The target is a bacterial HMA domain-containing protein.

Target sequence: MATTHYKTNLKCNGCIAAVMPSLDAIEGLTAWEVDLASPEKELTAEINSEEVSEKIITAFSEAGYEASRK

Starting nanobody, numbered sequentially: EVQLVESGGGVVQPGGSLRLSCAASGFDASDDPMYWYRQAAGIERELIARIDTDDDTDYVDSVKGRFTISRDNSENTMYLQMNSLRAEDTGLYYCAAFVFNRATLTVRNYWGQGTLVTVSS

In silico complex, binder last:
């Protein structure tokens, strides 16, 4: 289990809804939280392997958004 | 504390019907979008139905016309009516919510424990 952090280009609560079902489909992503108060719209994710980190980034990209690991 | 508890799963013959329930506590179910997922053995979970805060609904193609998602805000409960069930609908059914905390401006996912649906003759 590792806690990981990502910068995102999410802008609003509606944008989160576009990406979040894809995140919930990822095996090994056990919990996530988005901080809309931060300028980076930081995603915090608990992952059970480093492979999951790339799946998170891919899920954002496929939804038309971006995430990069901090 | 936020909790989601699924119920209503069981064994049913092909062509039969089941109604699943997702009882929510710790948040108002009308304030956040809610979802049903299912997971067959050896397969990743798949999103099958969504209900938005304005009661707009959306479904994956394989269940359109057979499944209906709904919400009873007086009971703080979401439902999935499943009709014309097929063997391929067998799996563990989860409800989920993305709950917005206005005090912290954060959104977090929550899951139930799942309820098993088996479609077999």

All structures and binding effects here, however plausible, are computed rather than measured.

## Mutant 1

What does F98W/T104P/R108L, in the binder's CDR3, do to the starting template?

Prediction: A large loss is expected. Binder F98 rests against target M20, D24 and W32, while T104 and R108 only graze the target. Tryptophan may be too bulky at 98, but the mutant cannot be placed reliably and no substitution can be singled out.

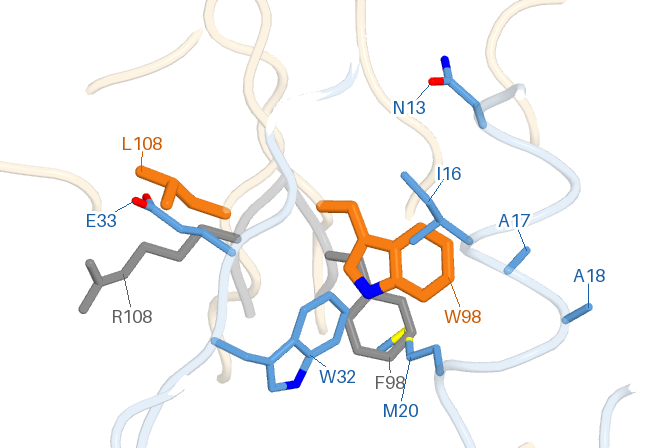
F98W/R108L near target I16, M20, W32 and E33, with old side chains gray, new ones orange and target residues blue. Dashes in these pictures mark polar contacts in a single prediction; the text follows the consensus of the predictions, so the two can differ.

## Mutant 2

How does D28I/F100L/N109G fare?

Prediction: It ranks worse. In the template, CDR1 residue D28 makes no lasting contact, F100 leans on target L36, and N109 hydrogen-bonds to target D24 and the W32 backbone. Either CDR3 substitution could remove support, though the new binding geometry is uncertain.

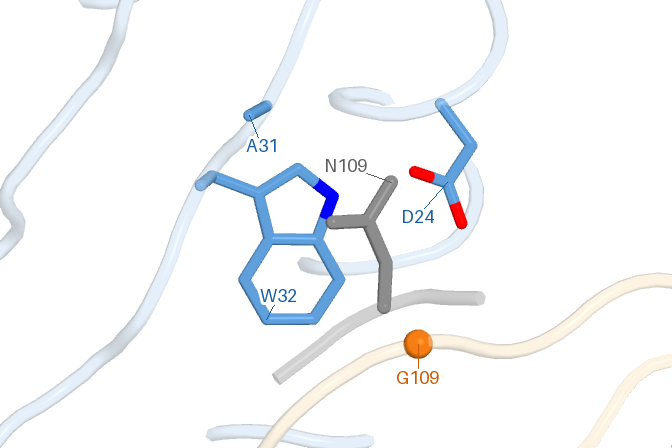
N109G beside target D24, A31 and W32.

## Mutant 3

What happens with N109M?

Prediction: Predicted binding is reduced, and no dependable pose emerges. Methionine might preserve the asparagine's packing against target W32, but its side chain cannot make the same hydrogen bonds, which probably matter in this template.

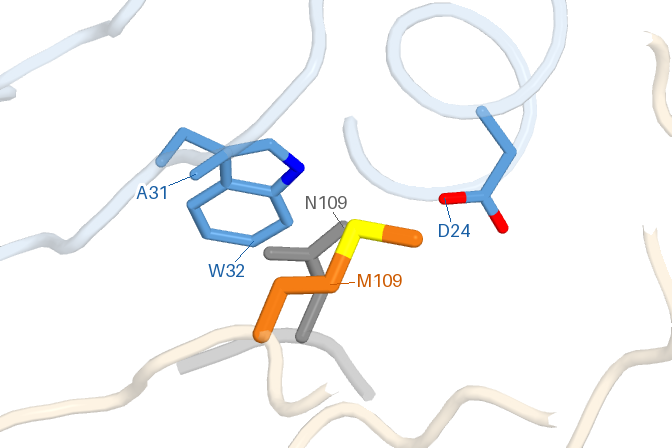
N109M beside target D24, A31 and W32.

## Mutant 4

Does D32N/N109G help or hurt?

Prediction: It is expected to hurt. Binder D32, in CDR1, has no stable partner on the target, so suspicion falls on removing the polar side chain at 109. The mutant's own contacts are unresolved.

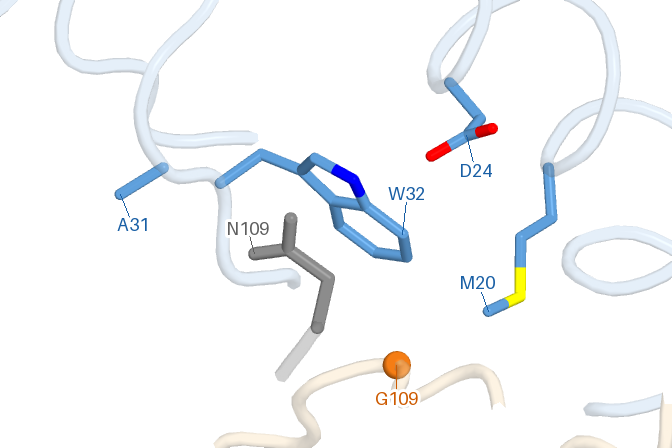
N109G with target M20, D24, A31 and W32.

## Mutant 5

What does N109G do alone?

Prediction: It too ranks worse, with no trustworthy placement. Glycine has no side chain to reach target D24 or W32, and this substitution could by itself account for the losses in mutants 2 and 4.

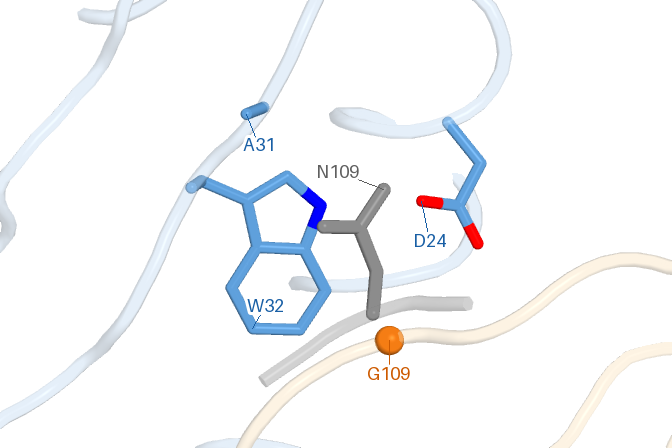
N109G near target D24, A31 and W32.

## Mutant 6

How about N109Y?

Prediction: This is a predicted loss, again without a clear pose. Tyrosine can hydrogen-bond, but its hydroxyl lies much farther out than asparagine's amide, probably too far to bridge target D24 and the W32 backbone.

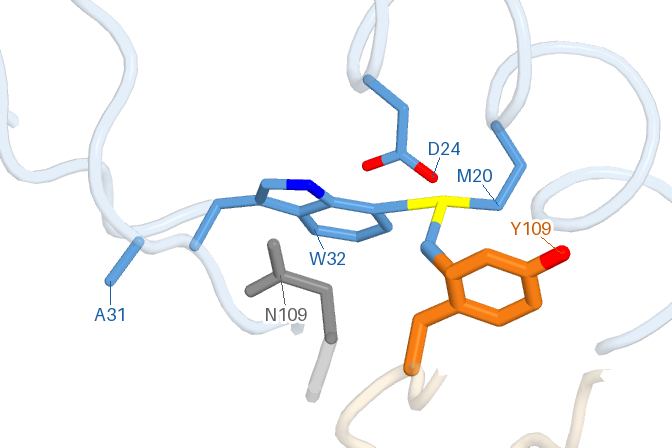
N109Y with target M20, D24, A31 and W32.

## Mutant 7

What is the effect of V107Y in CDR3?

Prediction: It is predicted to be harmful. Binder V107 nestles against target I16 and W32 while its backbone pairs with that of target V34. A large ring may crowd this spot and disturb the pairing, although the modelled complex is too uncertain to show it.

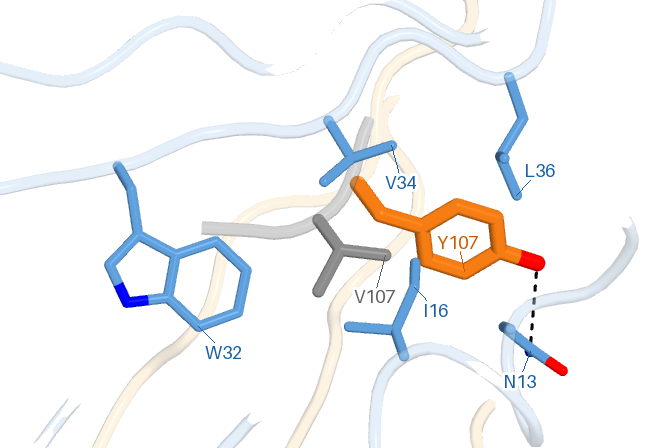
V107Y among target I16, W32, V34 and L36.

## Mutant 8

Where does P33D/L105D rank?

Prediction: It ranks about the same, so the template stays. Binder position 33, in CDR1, has no steady contact before or after. In CDR3, D105 keeps leucine's backbone hydrogen bond to target L36 and its packing on A37, and also packs against L36, suggesting that a hydrophobic side chain is dispensable here. Binder R45 gains a hydrogen bond to the target D24 backbone.

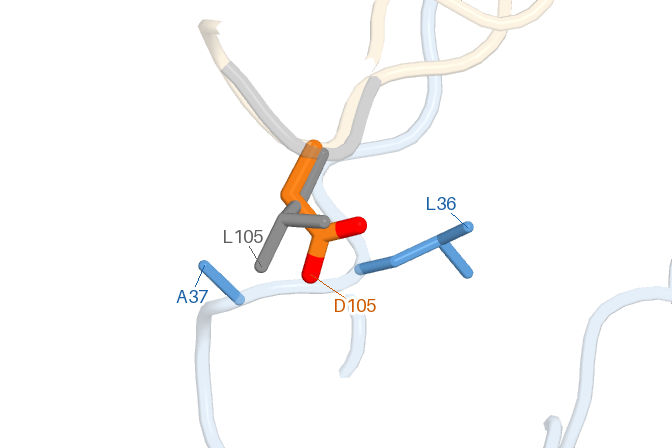
L105D beside target L36 and A37.

## Mutant 9

What follows from T106Y in CDR3?

Prediction: Modelled binding is reduced. Binder T106 both packs against and hydrogen-bonds to target E33. Tyrosine probably cannot put its hydroxyl in the same place, and the mutant has no reliable pose.

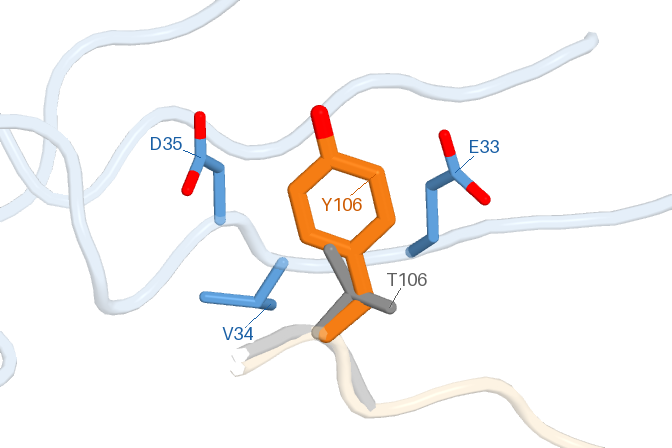
T106Y beside target E33, V34 and D35.

## Mutant 10

How does F98L compare with the template?

Prediction: It ranks better and becomes the template. Leucine keeps contact with target M20 and W32, leaves D24, and reaches I16 and A17 on the helix. A smaller, still hydrophobic side chain seems to fit this largely nonpolar patch better. Binder Y35 gains packing on target M20, V107 shifts from target W32 to L36, and T106 stops packing on target E33.

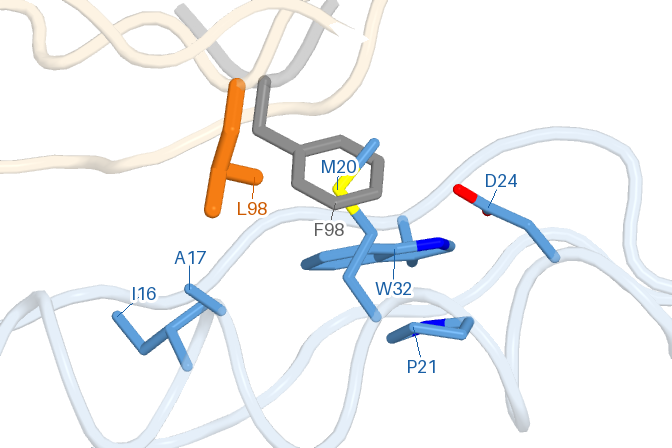
F98L among target I16, A17, M20, D24 and W32.

## Mutant 11

What does Y35L/L105V/R108G do?

Prediction: It brings a large predicted loss. In the template, Y35 of CDR1 lies against target M20, L105 pairs with the target L36 backbone, and R108 rests on target E33. Shrinking them together may remove support on both helix and strand, but no credible pose shows which matters most.

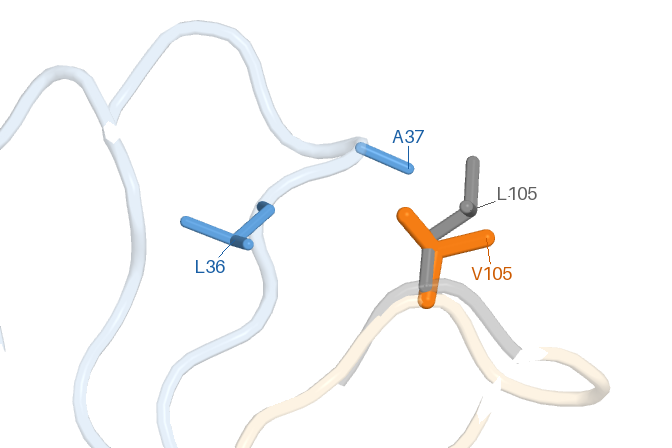
L105V beside target L36 and A37.

## Mutant 12

Does D32N/P33D/N109G help or hurt?

Prediction: It is expected to help, and all three substitutions enter the template. Binder D33 now hydrogen-bonds to target N13, whose amide suits a carboxylate, while N32 makes no lasting contact. G109 gives up the asparagine's hydrogen bonds and only brushes target M20 and W32.

The binder seems to resettle along the helix. Its Y35 moves from target M20 to A17, Y37 hydrogen-bonds to the target A17 backbone, R45 replaces L47 against target P21, and L98 leaves target A17. Before F98L, D32N/N109G ranked worse and a mutant containing P33D was neutral, so these effects appear to depend on context.

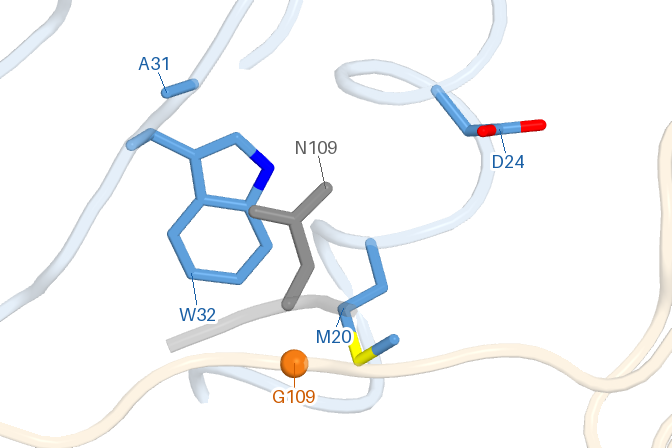
N109G near target M20, D24, A31 and W32.

## Mutant 13

How does D33P/L98T/G109L fare?

Prediction: It ranks far worse and cannot be placed with confidence. Proline lacks the carboxylate that bonds to target N13, threonine offers less nonpolar surface where L98 meets target N13, I16 and M20, and leucine adds bulk near target W32. Any of these could contribute.

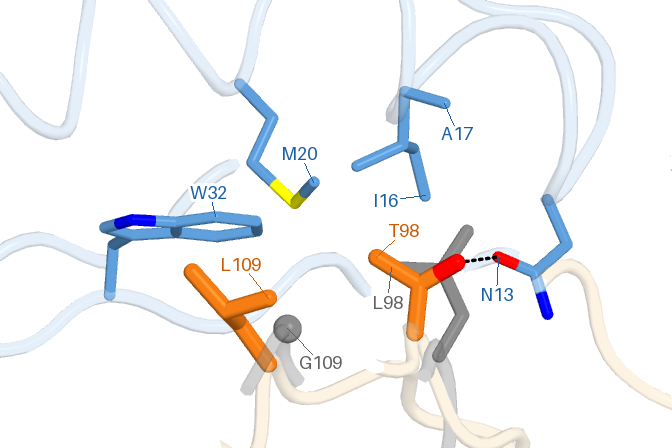
L98T/G109L with target N13, I16, M20 and W32.

## Mutant 14

What comes of R50A/A96G?

Prediction: The pair is predicted to be harmful. Binder R50, in CDR2, has no steady target contact, A96 in CDR3 merely skims target M20, and neither replacement engages the target. Binder R45 and V107 lose packing on target P21 and I16, respectively, while L98 and V107 gain it on target A17 and L36. These exchanges do not clearly explain the loss.

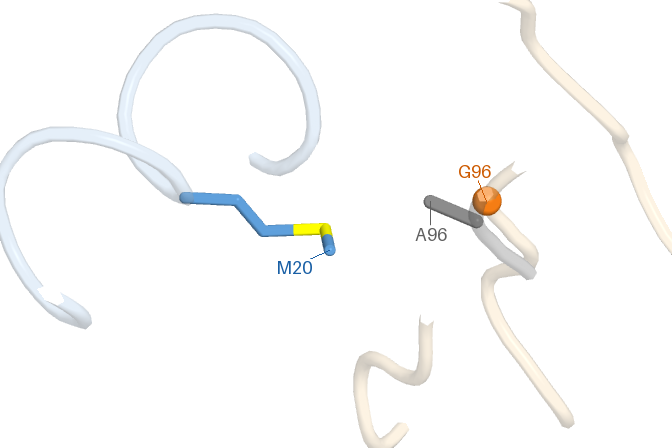
A96G beside target M20.

## Mutant 15

Where does L98T/G109Q rank?

Prediction: It ranks far worse, with its pose unresolved. As in mutant 13, threonine may weaken packing on target I16 and M20, while a longer residue at 109 may crowd target W32. Binder D33 is retained, so this pair suffices for a large loss, though their separate shares are unknown.

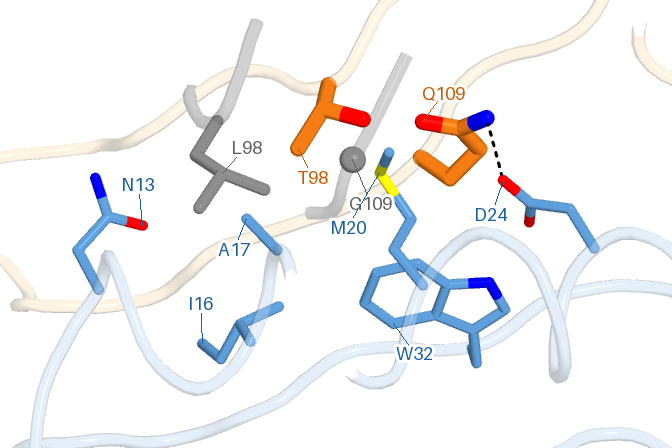
L98T/G109Q with target I16, M20, D24 and W32.

## Mutant 16

What is the effect of D31R/L105D?

Prediction: Predicted binding is improved, and both substitutions are carried forward. Binder position 31, in CDR1, has no stable contact with either charge. L105 now only grazes target D35, and D105 lightly touches target V34 and D35. The contacts do not explain the gain, and neither substitution can take the credit alone.

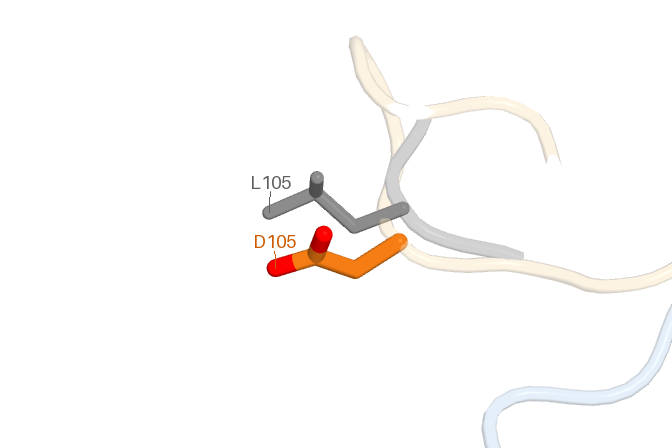
L105D, with no target residue close enough to draw.

## Mutant 17

What happens with V107T?

Prediction: It gives a predicted gain and is kept. Threonine is close to valine in shape and preserves both the packing on target I16 and the backbone pairing with target V34. Its hydroxyl may suit a partly exposed site, but the unchanged contacts leave the reason open.

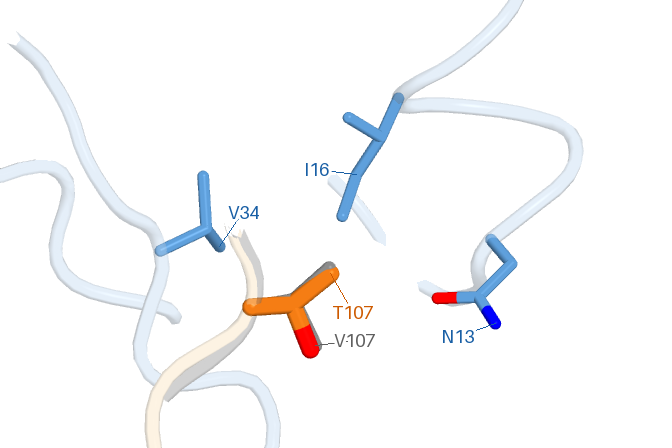
V107T near target N13, I16 and V34.

## The resulting design

Mutant 17 is the best overall. It carries D31R/D32N/P33D/F98L/L105D/V107T/N109G, ranks far better than the start, and has a confidently predicted interface.

Final sequence: EVQLVESGGGVVQPGGSLRLSCAASGFDASRNDMYWYRQAAGIERELIARIDTDDDTDYVDSVKGRFTISRDNSENTMYLQMNSLRAEDTGLYYCAALVFNRATDTTRGYWGQGTLVTVSS

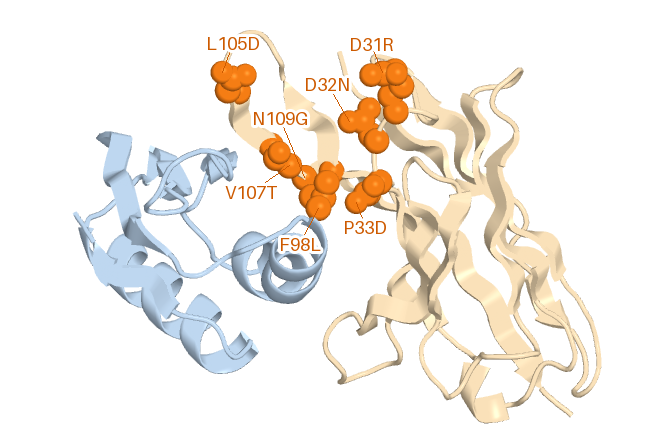
The final complex, with the target pale blue, the binder pale orange and side chains that differ from the start as orange spheres.

## What does this target want from a binder?

Along the target's helix, the predictions favor nonpolar packing edged by hydrogen bonds. A medium-sized hydrophobic residue, leucine, suits binder position 98 against target N13 and I16, and aspartate at 33 bonds to target N13. Binder aromatics cover much of the rest: Y35 on target A17, Y37 on target P21 with a bond to the A17 backbone, and W111 on target M20, P21 and D24 with a bond to D24. Framework E44 bonds to target S22, and R45 rests on target P21.

Along the target's strand, they favor compact threonines: binder T106 bonds to target E33, and T107 packs on target I16 while pairing with the V34 backbone. Binder position 105 accepts aspartate. At 109, asparagine beats every replacement tried in the starting design, and glycine is favored only in the company of L98, N32 and D33.

The predictions argue against tyrosine at 106 or 107, and against the combinations that put tryptophan at 98, pair threonine at 98 with a long residue at 109, trim R50 and A96, or shrink Y35, L105 and R108 together.